# Tuning a minibinder against the biotinyl-binding domain of yeast acetyl-CoA carboxylase

The target is the biotinyl-binding domain of acetyl-CoA carboxylase from Saccharomyces cerevisiae.

Target sequence: LEVENDPTQLRTPSPGKLVKFLVENGEHIIKGQPYAEIEVMKMQMPLVSQENGIVQLLKQPGSTIVAGDIMAIMT

Starting binder: HNPYVTLRENRRDRRRLQRNLKLFRRQWKRYFERMLRRARRDGAPPELIRRIEQVYRLLLRKFKQTFRRFRREYREVERDLQQGKPRPPLRRRQ

In silico complex, binder last:
């Protein structure tokens, strides 16, 4: 499954569980900055931002996620 | 109902987990490789490229270690079952 091409929609590449966000809602973050930690088969995996901008967090820690889910939006 | 795993079920569970690990590894490789290709195409600073590469290398190491750990754990359960020692399934009950 190919990842969506809208870099303002920050997605997870795999299923897993959202452990925590590493940034606060409304924070300015930069390309390559880790913003979330998810658990995939007992591995802690970082999601990194694809854009500079203001992050809007869309999931709650503890949520089960599926591949392609939008975790956050950049504005 | 049955709190123990059979030999056949344990082998099936191992194969399913290995397939999932390979799929997830492919998904995460594609994720970072796309990110790196875009960053290089767009002329990103070398510091950004190196940071993404470092995270990518760490993730690949995590997958390698996880493949080794699961293989060892499933081999230990298989050995016990072949010796008549009942075991719970590795992934459903703790």
């Amino acid at each position: 499954l190919e990842v969506e091409n809208d870099p303002t929609q920050l997605r997870t590449p795999s299923p897993g569980k959202l452990v925590k966000f590493l940034v606060e809602n409304g924070e300015h973050i930069i390309k390559g900055q880790p913003y979330a930690e998810i658990e995939v088969m007992k591995m802690q995996m970082p999601l990194v931002s694809q854009e500079n901008g203001i992050v809007q967090l869309l999931k709650q820690p503890g949520s089960t996620i599926v591949a392609g889910d939008i975790m956050a939006i950049m504005t | 109902h049955n709190p123990y795993v059979t030999l056949r079920e344990n082998r099936r569970d191992r194969r399913r987990l290995q397939r999932n690990l390979k799929l997830f590894r492919r998904q995460w490789k594609r994720y970072f490789e796309r990110m790196l290709r875009r960053a290089r195409r767009d002329g990103a600073p070398p510091e950004l490229i190196r940071r993404i590469e470092q995270v990518y290398r760490l993730l690949l190491r995590k997958f390698k270690q996880t493949f080794r750990r699961f293989r060892r754990e499933y081999r230990e359960v298989e050995r016990d079952l072949q010796q008549g020692k009942p075991r719970p399934p590795l992934r459903r009950r703790q």

Every structure and binding effect here is a computer prediction, and none has been measured.

## Helix 1 and the target's methionine patch

Step 1: with R34L/M35Y/R38L, the binder likely ranks far below the starting design. Originally, binder M35 rests on target V48, binder R38 touches target P7 and forms a salt bridge with E51, and binder R34 grazes the target's N-terminus. The mutant cannot be placed reliably, so the lost charge pair and the bulkier tyrosine are only suspects. The starting design remains the current lead.

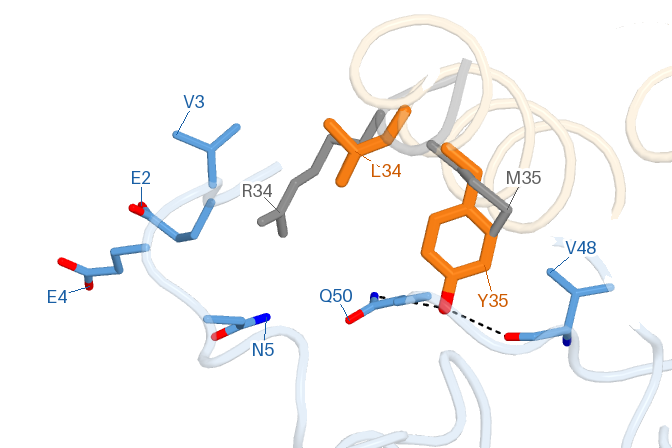
M35Y and R34L with target E2 through N5, V48 and Q50, showing old side chains in gray, new ones in orange and target residues in blue. Each close-up shows one of several predicted models, with close polar atoms joined by dashes; only those that persist from model to model count as bonds in the text.

Step 2: per the model, binding after R38M/T66I/F70L drops far below the current lead. Binder M38 lies against target K31 and Q50 but has no charge to offer E51. On helix 2, I66 keeps threonine's contact with target M43, while L70 loses phenylalanine's hold on target M41. Binder L17 and N20 also leave M41, so the damage could come from either end of the interface.

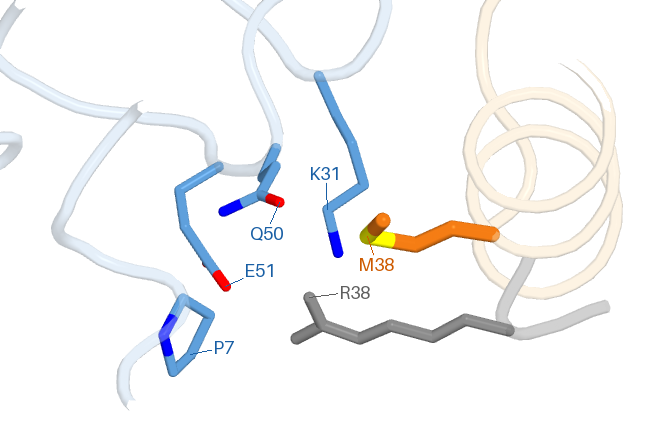
R38M with target P7, K31, Q50 and E51.

Step 3: owing to L21I/R34L/F63I, the complex is predicted to weaken sharply. Binder I21 lacks leucine's steady contact with target M41, and binder L34 settles against target E4. Binder I63 still meets target M43 and M45, though a small branched side chain may cover them less well than a ring. Binder L17 and N20 again lose M41, and binder F24 trades target P15 for M43 and M45, suggesting disturbed packing across the patch.

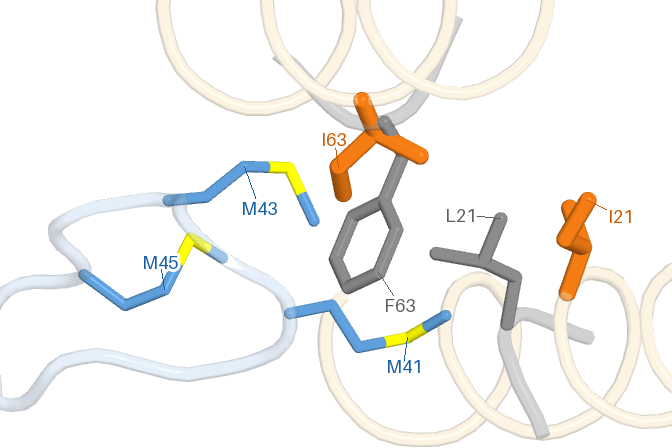
F63I and L21I with target M41, M43 and M45.

Step 4: the modeled change is L21T/F63K, and it appears to impair binding severely. Binder L21 normally covers target M41, and binder F63 covers target M43 and M45. A hydroxyl and a charged amine are plausibly poor partners for these greasy side chains, but no trustworthy pose emerges to show what they do.

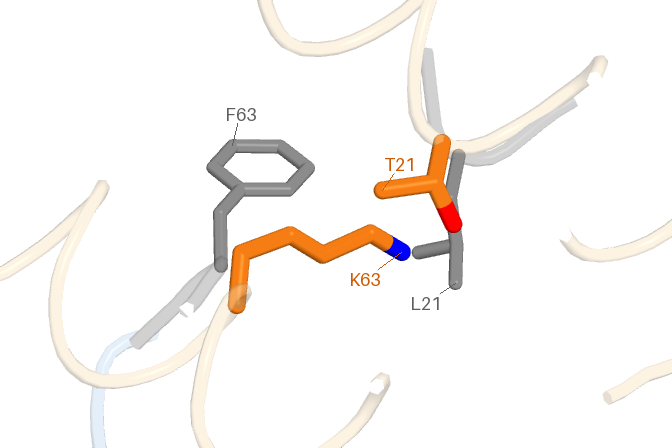
F63K and L21T, with the old binder overlaid on the new pose and no target residue near enough to draw.

## Around the target's P46 to V48 strand

Step 5: the prediction for Y31I/L59F/R69Q places it far below the current lead. Binder Y31 lies on target P13 and L47 and hydrogen-bonds to the backbone of target V48, a bond the isoleucine side chain cannot make. Binder L59 sits on target M45, while binder R69 only brushes target M41 and K42. The mutant's placement is uncertain, and the blame cannot be divided among the mutations.

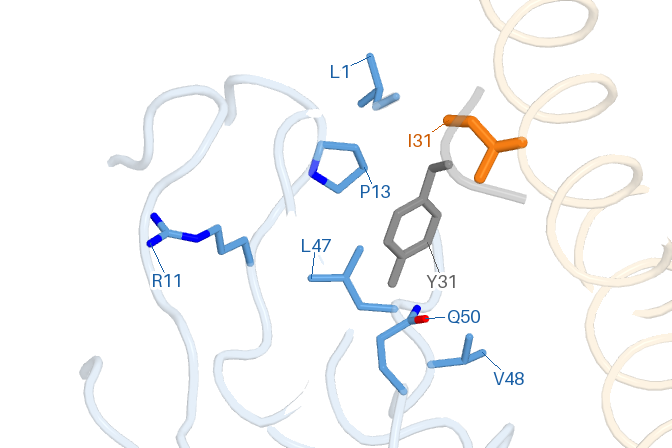
Y31I with target R11, P13, L47, V48 and Q50.

Step 6: with V55L/R92Y, the binder likely ranks above the current lead. On helix 2, V55 only grazes target P46, whereas the longer leucine also reaches lightly toward target G32, P34 and V48. In the binder's C-terminal loop, R92 has no steady partner, but tyrosine rests against target K42. A neutral ring should suit a lysine better than another positive charge does. Either mutation could be responsible, and both carry forward.

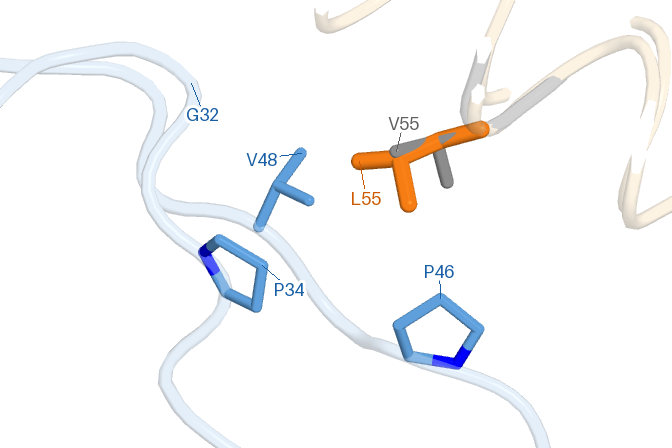
V55L with target G32, P34, P46 and V48.

Step 7: per the model, binding after Y31F/L55M moves downward. Binder F31 still touches target P13 and V48, exchanging L47 for Q50, but without the hydroxyl it loses the backbone hydrogen bond. Binder M55 sits more firmly on target G32 and V48. The missing bond is a reasonable explanation, though an unisolated one, and new salt bridges to target E2 and E4 do not rescue the design.

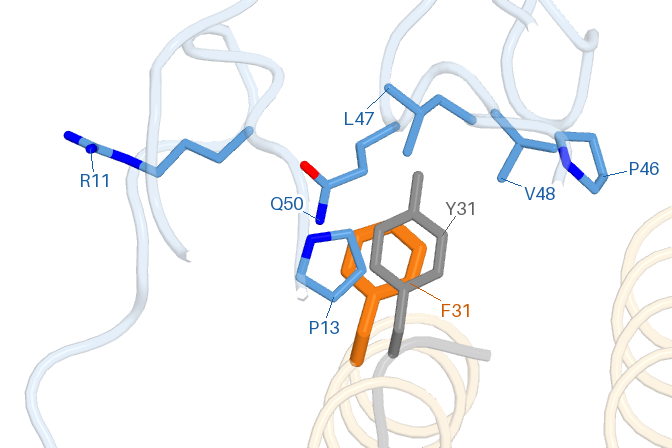
Y31F with target P13, P46, L47, V48 and Q50.

## The target's P13 to P15 loop and its flanks

Step 8: owing to Q27S/D42E/Y92W, the complex is expected to strengthen. Binder S27 keeps target P13 but gives up glutamine's contact with S14, and binder E42 preserves the salt bridge to target K31. Binder W92 spreads over target M41 as well as K42. That wider coverage might help, but the contacts do not single out a cause. All three mutations join the current lead.

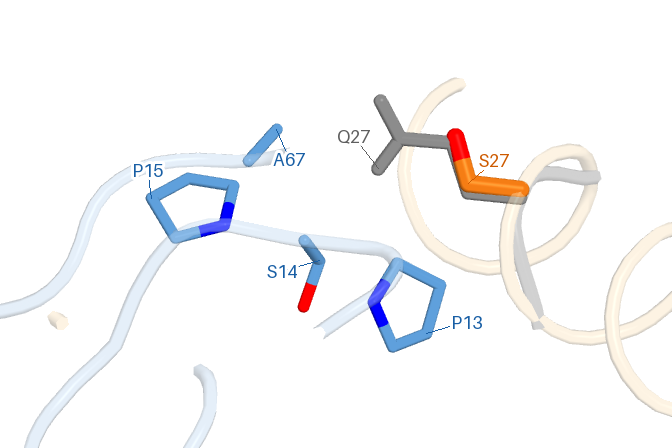
Q27S with target P13, S14, P15 and A67.

Step 9: here the model is given F24G/L59F/Q94L, which appears to impair binding greatly. Binder F24 bridges target S14, P15, V40 and M41, while glycine retains only a faint touch on M41. Removing the ring probably leaves a hollow, and glycine also tends to destabilize helices. Binder F59 reaches target M41, M43 and M45, and binder L94 meets M41, yet these added contacts do not make a better design.

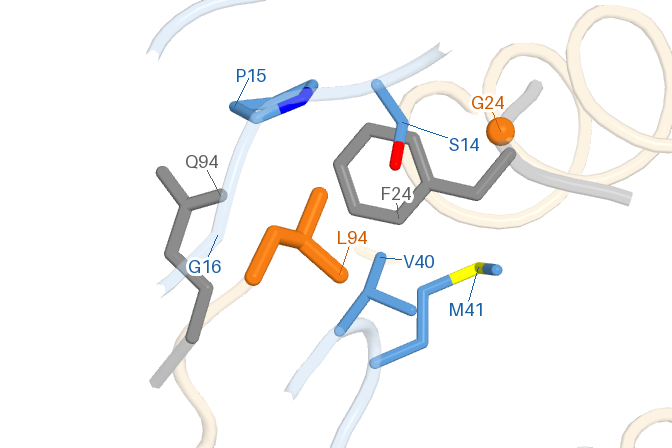
F24G and Q94L with target S14, P15, G16, V40 and M41.

Step 10: the calculation puts W28L/F63V far below the current lead. Binder W28 nestles among target P13, S14, I38, V40, M45, P46 and L47, and hydrogen-bonds to S14. Binder F63 lies on target M43. Shrinking both rings to aliphatic side chains probably leaves too much of this surface unfilled, although there is no dependable mutant pose to inspect.

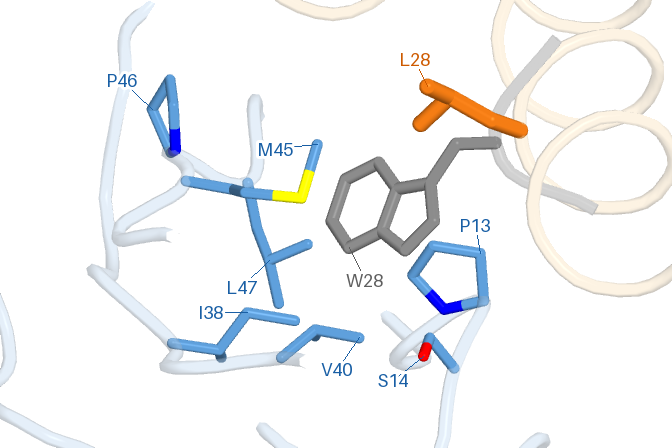
W28L with target P13, S14, I38, V40, M45, P46 and L47.

Step 11: with L17D/L48V/R93Y, the binder likely ranks slightly above the current lead. Binder D17 still touches target M41, and binder V48 still touches target K31. The clearest change is in the binder's loop, where an unengaged arginine becomes a tyrosine lying on target P15 and M41. Binder N20 also regains M41, and binder I52 meets target G32. This extra packing may explain the small gain, and all three mutations are kept.

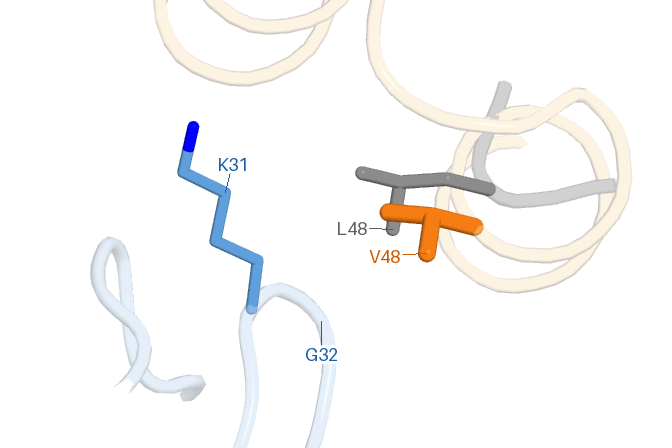
Binder L48V with target K31 and G32.

Step 12: per the model, binding after W28F/W92Y moves neither clearly up nor down. Binder F28 keeps target P13, S14 and M45 and adds V40, but loses I38, P46, L47 and the S14 hydrogen bond. Binder Y92 covers target M41 and K42 as tryptophan does. Alongside step 10, this suggests that a ring at position 28 matters more than its hydrogen bond, though each comparison includes a second mutation. The current lead is unchanged.

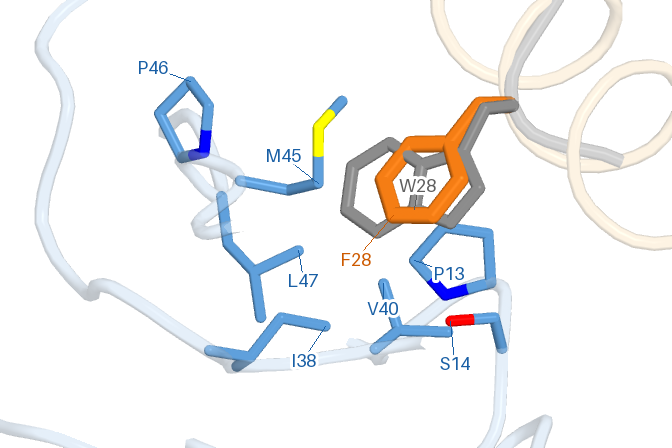
W28F with target P13, S14, I38, V40, M45, P46 and L47.

## Helix 2 and the binder's C-terminal loop

Step 13: owing to L59V/W92Y, the modeled complex strengthens slightly. Binder V59 keeps target M45 and adds P46, while binder Y92 holds on to target M41 and K42. Binder K62 now lies against target Q44 and M45, and binder F63 regains M45. Perhaps the smaller valine lets helix 2 settle more closely onto this strand. Both mutations carry forward.

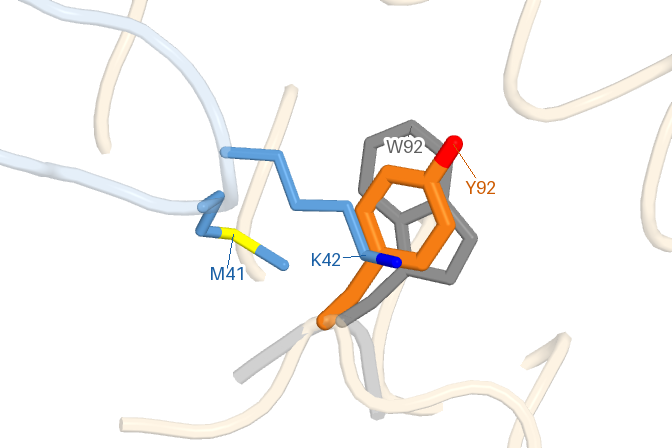
W92Y with target M41 and K42.

Step 14: the case modeled is K62V/F63N/R91Q, and it appears to impair binding. Binder K62 runs along target Q44 and M45 and hydrogen-bonds to the Q44 backbone, whereas valine touches only target M43. Binder N63 keeps M43 but loses M45, putting a polar amide on a nonpolar surface. Binder position 91 skims target K42 either way, so the helix mutations are the likelier causes. The salt bridge from binder R38 to target E51 also disappears.

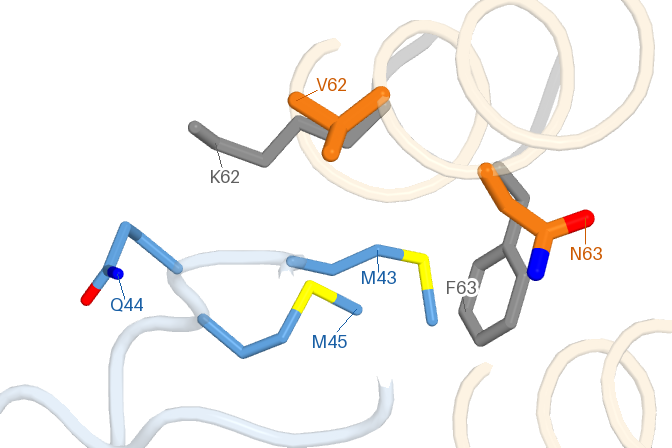
K62V and F63N with target M43, Q44 and M45.

Step 15: the prediction places R25E/L58R/E73D about level with the current lead. None of these binder positions makes lasting contact with the target before or after, which probably explains why even a charge reversal is tolerated. New contacts with the target's N-terminus appear and binder Y92 loses target M41, with no clear net effect. The mutations are not kept.

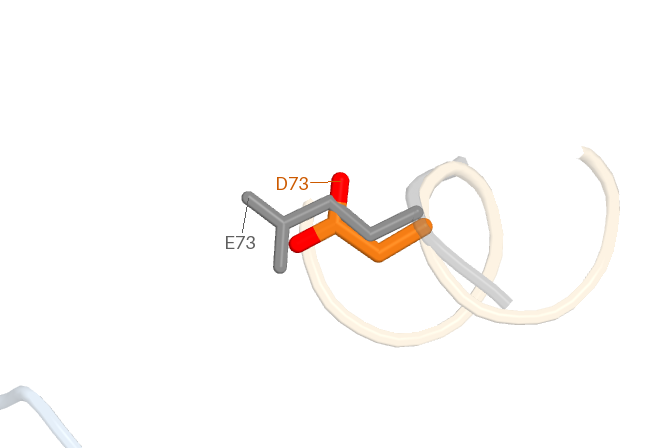
E73D, with no target residue near enough to draw.

Step 16: with M35L/L55Q/Y92W, the binder likely ranks alongside the current lead. Binder L35 covers target V48 and Q50 just as methionine does, and either ring at binder position 92 meets target M41 and K42. Binder Q55 retains target P34 and V48 and adds P46, suggesting that this site can accept a polar side chain of similar reach. The current lead stays.

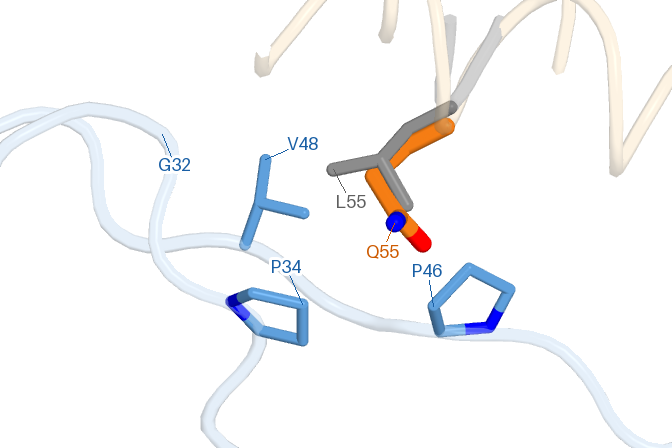
L55Q with target G32, P34, P46 and V48.

## The interface as a whole

The best design comes from step 13 and is predicted to bind far better than the start. It carries L17D/Q27S/D42E/L48V/V55L/L59V/R92Y/R93Y.

Final binder: HNPYVTLRENRRDRRRDQRNLKLFRRSWKRYFERMLRRARREGAPPEVIRRIEQLYRLVLRKFKQTFRRFRREYREVERDLQQGKPRPPLRYYQ

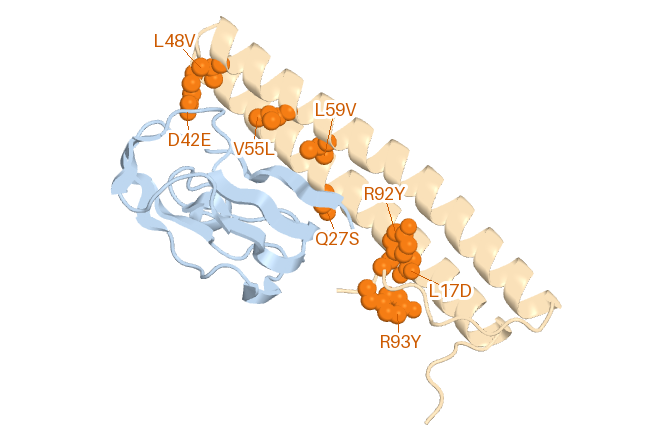
The final complex, with the target in pale blue, the binder in pale orange and side chains that differ from the start as orange spheres.

The predictions favor an aromatic core laid over the target's prolines and methionines. Binder F24 spans target P15 and M41, binder W28 fills the space between target P13 and M45, and binder F63 covers target M43 and M45. Phenylalanine also seems acceptable at position 28. Because the mutations always come in groups, these individual preferences are inferences.

Around that core, the favored designs keep hydrogen bonds from binder Y31 and K62 to the target backbone at V48 and Q44. They also pair binder R38 with target E51, and an acid at binder position 42 with target K31. Elsewhere on the binder, they favor leucine at 21, methionine or leucine at 35, leucine or glutamine at 55, a compact valine at 59, and tyrosine or tryptophan at 92.

On the same evidence, avoid removing the binder's rings at 24, 28 and 63, dropping the Y31 hydroxyl, or replacing R38 or K62 with a nonpolar residue. Extra bulk deserves caution too, since tyrosine at 35 and phenylalanine at 59 appear only in designs predicted to bind far worse.